A tryptophan on a largely hydrophobic helix, one turn from a glycine that leaves the helix surface open, is the landmark of this site. The target is an ILEI/PANDER domain-containing protein from Dipnotetrapodomorpha, possibly just one domain of it. All structures here are predicted, and the changes in binding are computed from them, not measured.

Target sequence: MRLLAWSNLVKLSGLMLASLCAWYLGYMFADIVPEDSLSSAMENLQSIGEKPVLKAPPPKRQKCDHWSPCSPGSYAYRLLSGGGKEKFAKICFEDELLISEQKGNVGRGINIAIVNYKTGKVISTEFFDMWEGDFSGPMTTFIKNAPQGSLLLMVTHDDGSTRLNDGAKKAIAELGSKEIWNMKFRSSWAFIAAKGFNLPDNIQKEKINHSDNSKNRYNGWPAEIQIEGCIPVDLI

Starting binder: WEEIARKTIILYFLNGFLFRRLERGKERGRHNDREIERNLYFHYQFNLNLMGEEEGLREMAFIFYIAMKEILLSQ

Structure prediction before any mutation:
Amino acid sequence: MRLLAWSNLVKLSGLMLASLCAWYLGYMFADIVPEDSLSSAMENLQSIGEKPVLKAPPPKRQKCDHWSPCSPGSYAYRLLSGGGKEKFAKICFEDELLISEQKGNVGRGINIAIVNYKTGKVISTEFFDMWEGDFSGPMTTFIKNAPQGSLLLMVTHDDGSTRLNDGAKKAIAELGSKEIWNMKFRSSWAFIAAKGFNLPDNIQKEKINHSDNSKNRYNGWPAEIQIEGCIPVDLI
Amino acid sequence: WEEIARKTIILYFLNGFLFRRLERGKERGRHNDREIERNLYFHYQFNLNLMGEEEGLREMAFIFYIAMKEILLSQ
Repeated sequence: MRLLAWSNLVKLSGLMLASLCAWYLGYMFADIVPEDSLSSAMENLQSIGEKPVLKAPPPKRQKCDHWSPCSPGSYAYRLLSGGGKEKFAKICFEDELLISEQKGNVGRGINIAIVNYKTGKVISTEFFDMWEGDFSGPMTTFIKNAPQGSLLLMVTHDDGSTRLNDGAKKAIAELGSKEIWNMKFRSSWAFIAAKGFNLPDNIQKEKINHSDNSKNRYNGWPAEIQIEGCIPVDLI
Repeated sequence: WEEIARKTIILYFLNGFLFRRLERGKERGRHNDREIERNLYFHYQFNLNLMGEEEGLREMAFIFYIAMKEILLSQ
């Protein structure tokens, strides 16, 4: 009776201690095993082990990895800036990666995709190095040559500010950017604009985050930011 | 009892491993918040399948999911 109660307390205490040790061992084990080889093994095991019957199906993937689907009659977009030393910027529109590392069309500086609003199809993509070289002129021309009735989607990778001249900033500000004048070294910036019409006020159009060693863990590299949303197809 | 204890220890080990892996991925900029949340959800579902029908073990898996979500996504 009393001995059984104390035996249960000893068992529970031992289990709690063993569980805490196991958690810590798991934590330490992740540091010891090389991330690339273990990551590959875990992905392979995950895909193979997901065949069994009684498990719930994986959640349905939404366009551009949104948590909620856009309503019918809307375009999904998601803009991700570069993050840290290794994460490349991405632009997704209607579940198509317009700019990504895999496509090889992303680079240091400002990355721009132009989309035909009526068709939802990409017109062109380009990146403009804003750290080295002189690409503000070509970028300004690329922006100005975008057809009326198009969408412009822009994200930074690494640095979008050092060679960014006032002419290019003015061109971007005329598209409706409020933050382009606040660009600093390794600021993370994402912006979506419409040429020749207005986007709704209720969607996320622009975001900026400044690199600050006192406030972020990226040791001077930009932090990843994102904007996402749904654009009605009937604005014009 | 012995099965419950074994599953509890396995649950703690796996969650310690996953926590460190996601923490390192976030620190190096490899995972944004949405990718971290998705990985946490799939791991939680995997844990539920491993724990079976034991209500206490299932609640523990949920507590780990919520706690890791709060810690990793609070930044």

The binder's first helix lies along that target helix. Binder Y12 and F19 meet the tryptophan, target W23, while binder F13 and F17 cover the glycine, target G26. Further along, binder R20 and R24 form salt bridges with target D31, and the binder's second helix reaches the target loop carrying P59, D65 and W67. Each candidate is made from the current lead, initially this design, and every swap is in the binder.

G16S/F17N/E23F/R30A is predicted to leave binding about the same. Binder N17 gives up the ring's contacts with target F29 and L38, and A30 loses salt bridges to target E35 and E86. In a shifted pose, however, S16 and N17 both hydrogen-bond to the target helix backbone, which may offset those losses.

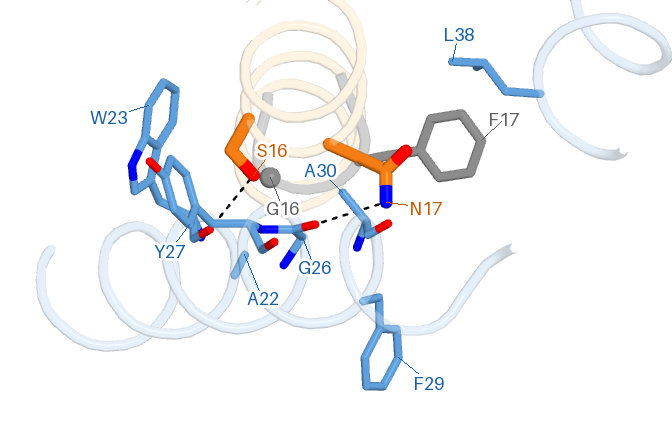
F17N and G16S near target W23, G26, F29 and L38, with old side chains gray, new ones orange and target residues blue. Throughout, dashed lines are the polar contacts of just the one model drawn; only those that persist from model to model count as bonds in the text.

E27Q/H31Q/N32H/E37Y is predicted to diminish binding. Binder E37 rests against target W67 in the current lead, while the other three only graze the target. The candidate cannot be placed reliably, so the contacts do not reveal which swap is responsible.

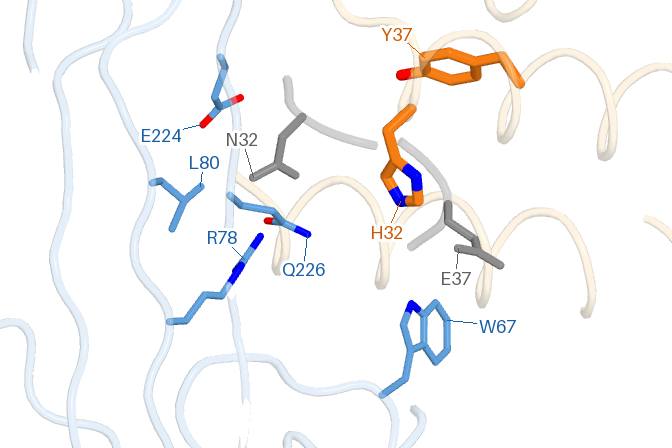
N32H and E37Y laid onto the earlier pose, near target W67, R78 and Q226.

With T8I/E23I/E35K, predicted binding hardly moves. Binder I8 touches target L15 just as the threonine does. I23 drops a hydrogen bond to target Y27, K35 drops a salt bridge to target K87, and the pose shifts, suggesting that neither polar link is essential here.

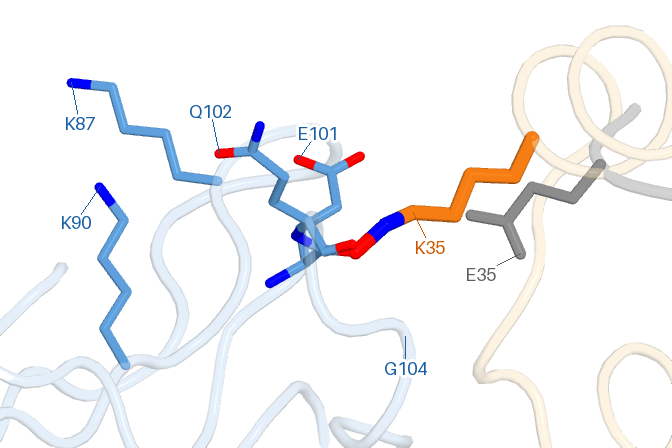
E35K with target K87, K90 and E101.

N32S/N49E makes no appreciable difference to computed binding. Both new side chains merely brush the target. Binder D33 gains a salt bridge to target K207 while binder R38 loses one to target D65, plausibly an even trade.

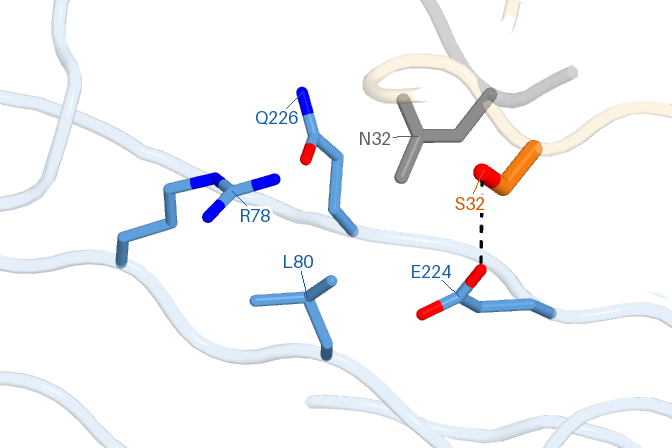
N32S beside target R78, L80, E224 and Q226.

For E23I/R24M/E27R, the prediction is essentially unchanged binding. None of the new side chains holds a steady contact, and the salt bridge from position 24 to target D31 disappears. Binder R20 takes over hydrogen bonding to target Y27 from position 23, so it may be covering for its neighbours.

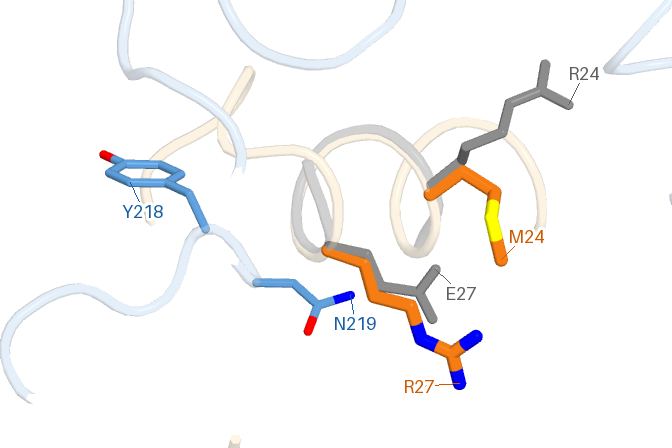
R24M and E27R near target Y218 and N219, with the old binder laid onto the new pose.

R20I/H31N/Q75G diminishes predicted binding, and no dependable pose emerges. Of the replaced residues, only R20 is well engaged, lying across target Y27 and A30 and pairing with target D31. Isoleucine has neither its reach nor its charge, making this the likeliest cause, though the swap is not tested alone.

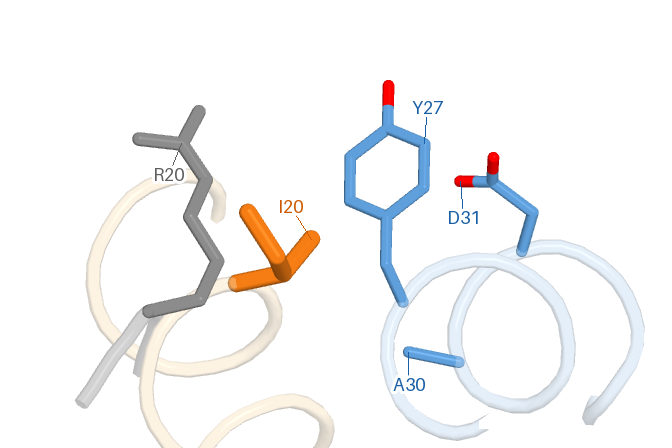
R20I with target Y27, A30 and D31.

Binding is expected to hold level with E27F/G29F. The original residues sit at the fringe, near target Y218. Neither ring finds a real seat, with F27 just skimming target E86, so the added hydrophobic surface seems to go unused.

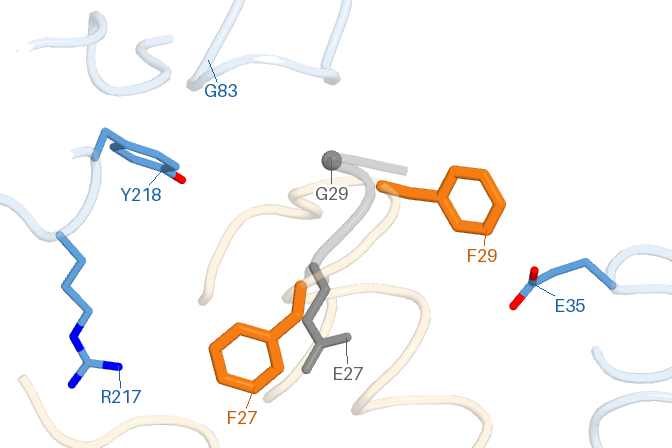
G29F and E27F near target E35, R217 and Y218.

F13M/N15W/G16K/K26Q is predicted to diminish binding sharply, leaving the pose uncertain. In the current lead, binder F13 spreads over target A22, L25, G26 and F29, and binder G16 faces target W23, G26 and Y27. Removing the ring while putting a long, charged lysine beside it could prevent the helices from approaching closely, although the other swaps may contribute.

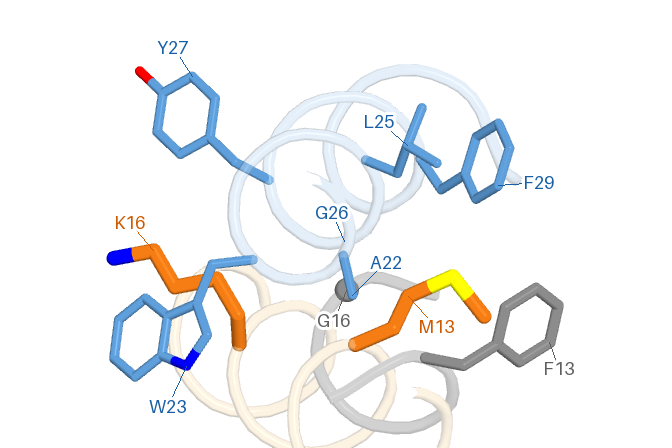
F13M and G16K against target A22, W23, L25, G26, Y27 and F29.

L18E/R34Y/F42I/N49Q is predicted to boost binding and becomes the current lead. Y34 surrenders the arginine's contacts, including a salt bridge to target E228, but also removes a positive charge from beside target R78. The pose shifts, binder I42 meets target Q46, and binder F17 and R21 both reach target M42. Relief of repulsion and broader packing are both plausible, and this candidate cannot separate them.

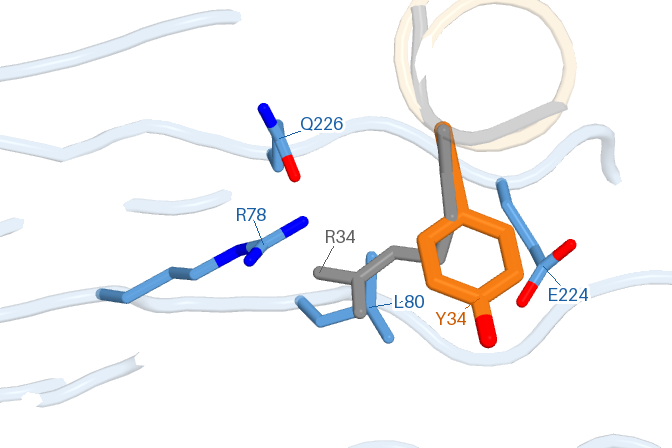
R34Y near target R78, L80 and Q226, with the old binder laid onto the new pose.

Adding H31F/H43F boosts predicted binding again, and both swaps are carried forward. Position 31 has no steady target contact before or after. At position 43, a histidine that grazes target Q46 becomes a phenylalanine lying against target M42. Aromatic rings pair well with methionine, but that contact need not be the source of the gain.

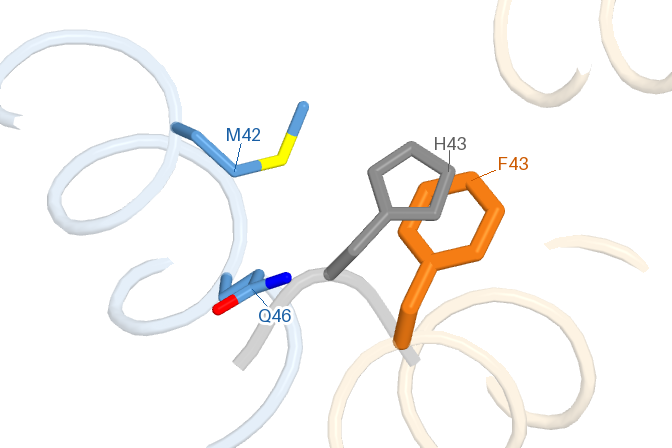
H43F beside target M42 and Q46.

G16N/F17E/E18L/F46K greatly diminishes modelled binding and yields no trustworthy pose. In the current lead, binder F17 covers target G26, F29, A30, L38 and M42, and binder F46 lies on target L45, Q46 and G49. Burying charges on these mostly nonpolar surfaces is probably costly. The earlier tolerance of neutral N17, alongside S16, suggests that losing that ring is not the whole explanation.

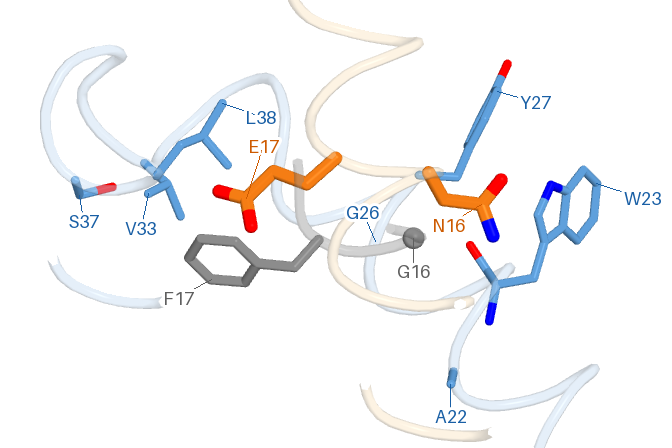
F17E and G16N with target W23, G26, Y27 and L38.

R21Q/E23K/R28P/Y34R is expected to diminish binding. Binder Q21 leaves target L38 and M42, while P28 loses a salt bridge to target E35 and may distort its own helix. R34 regains its bridge to target E228 but again sits close to the like charge of target R78. With the pose also shifting, several causes remain possible.

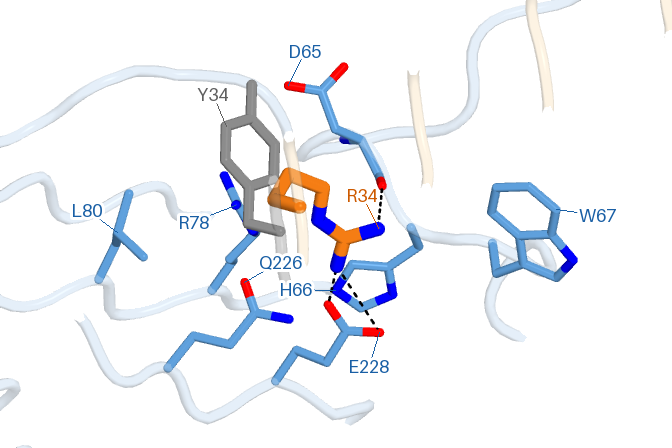
Y34R among target D65, W67, R78 and E228.

With Y12V/F17T/R20F/R28Q, computed binding is diminished too. Binder V12 still reaches target S19 and W23, but T17 keeps only target G26 from the ring's broad footprint. F20 lies against target W23 and Y27 without the bridge to target D31, and Q28 loses the bridge to target E35. Thinner packing and lost charge pairing probably add up.

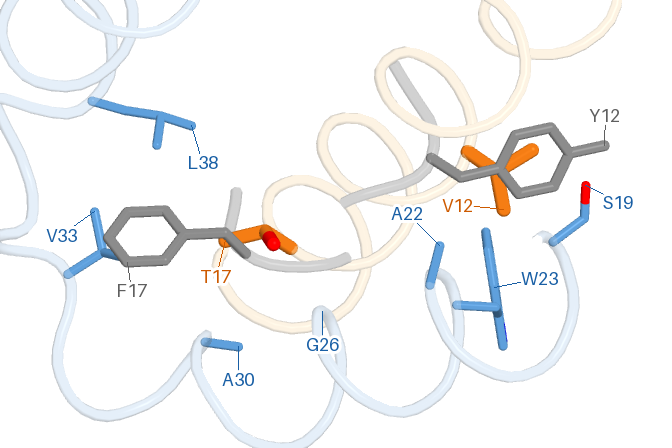
F17T and Y12V along target S19, W23, G26 and L38.

R28E/F43H/Q45H leaves predicted binding about where it is. Binder E28 cannot pair with target E35 as the arginine does, and H43 loosens its contact with target M42, while H45 gains target K51, P52 and L54. Either that new packing compensates, or binder R28 and F43 matter little.

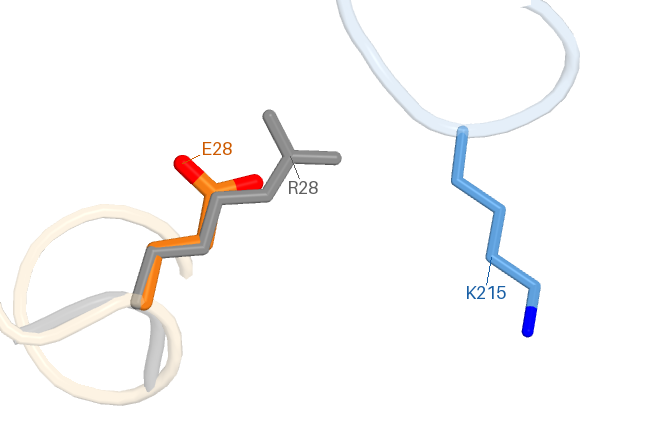
R28E near target K215, with the old binder laid onto the new pose.

E23S/R28E/Q49N is predicted to boost binding substantially and takes over as the current lead. The restored N49 keeps a hydrogen bond to the backbone of target E50, gives up one to target G49, and settles against target I48 and P52. S23 and E28 lose their links to target Y27 and E35, respectively. Elsewhere, binder E35 and the backbone of binder R30 gain hydrogen bonds to target Q226. Since R28E also appears in a neutral candidate and N49 is present at the start, the benefit may depend on the combination.

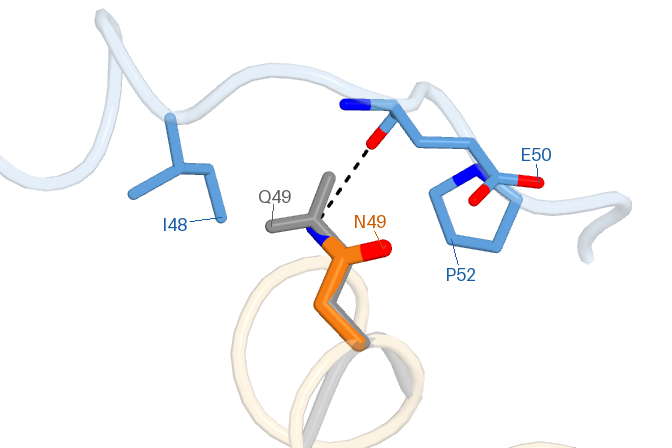
Q49N beside target I48, E50 and P52, with the old binder laid onto the new pose.

For E35L/I42S, the prediction is severely diminished binding. Leucine cannot maintain binder E35's salt bridge to target R78 or its hydrogen bond to target Q226, and S42 leaves target Q46. The pose shifts, and binder R21 and R30 lose contacts as well. E35K is tolerated in the starting design, where the glutamate has a different partner, so any dependence on it probably belongs to the newer arrangement.

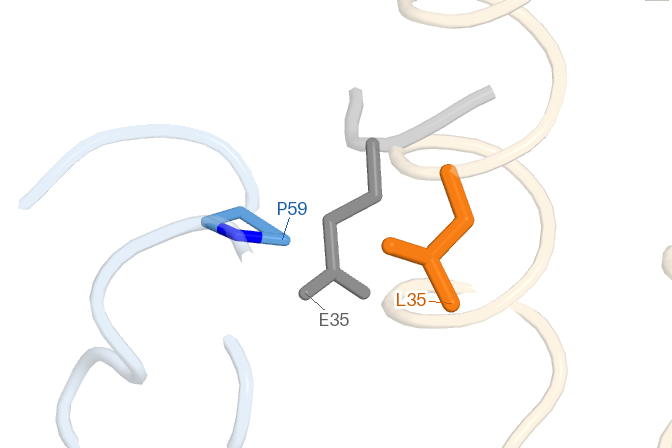
E35L with target P59, the old binder laid onto the new pose.

The best design in the series is therefore the E23S/R28E/Q49N candidate, which differs from the start by L18E/E23S/R28E/H31F/R34Y/F42I/H43F. Its interface is confidently modelled, and it is predicted to bind far better than the starting design.

Final binder: WEEIARKTIILYFLNGFEFRRLSRGKEEGRFNDYEIERNLYIFYQFNLNLMGEEEGLREMAFIFYIAMKEILLSQ

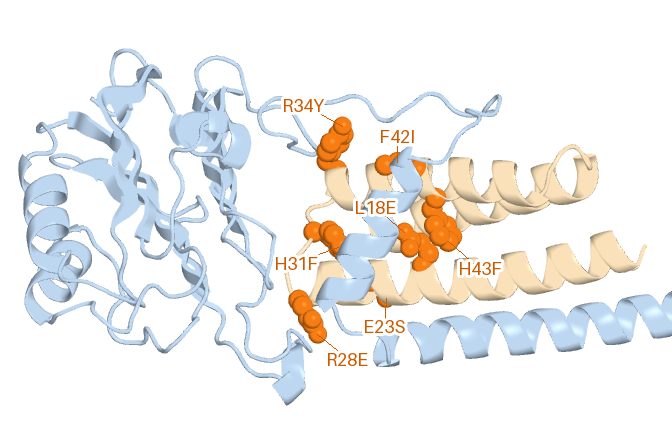
The final complex, with the target pale blue, the binder pale orange and side chains that differ from the start as orange spheres.

The predictions favor a binder whose first helix presents an aromatic face, Y12, F13, F17 and F19, around target W23 and G26, with a small residue at binder position 16. Arginine suits positions 20 and 21, the first pairing with target D31 and the second lying on target L38 and M42. On the second helix, they favor an uncharged residue such as tyrosine at 34 and glutamate at 35, facing target R78 and Q226. Hydrophobic side chains at 42, 43 and 46 cover target L45 and Q46, while binder Y41 and N49 follow the target loop from I48 to P59, combining packing with backbone hydrogen bonds.

Because the swaps come in groups and some positions are never varied, these preferences remain inferences. The predictions argue against charges at binder positions 16, 17 and 46, against replacing F13 or R20, and against stripping E35 and I42 together. Binder positions 23, 24 and 27 look more forgiving, and hydrophobic groups added at 27 and 29, with no surface to settle on, bring no predicted benefit.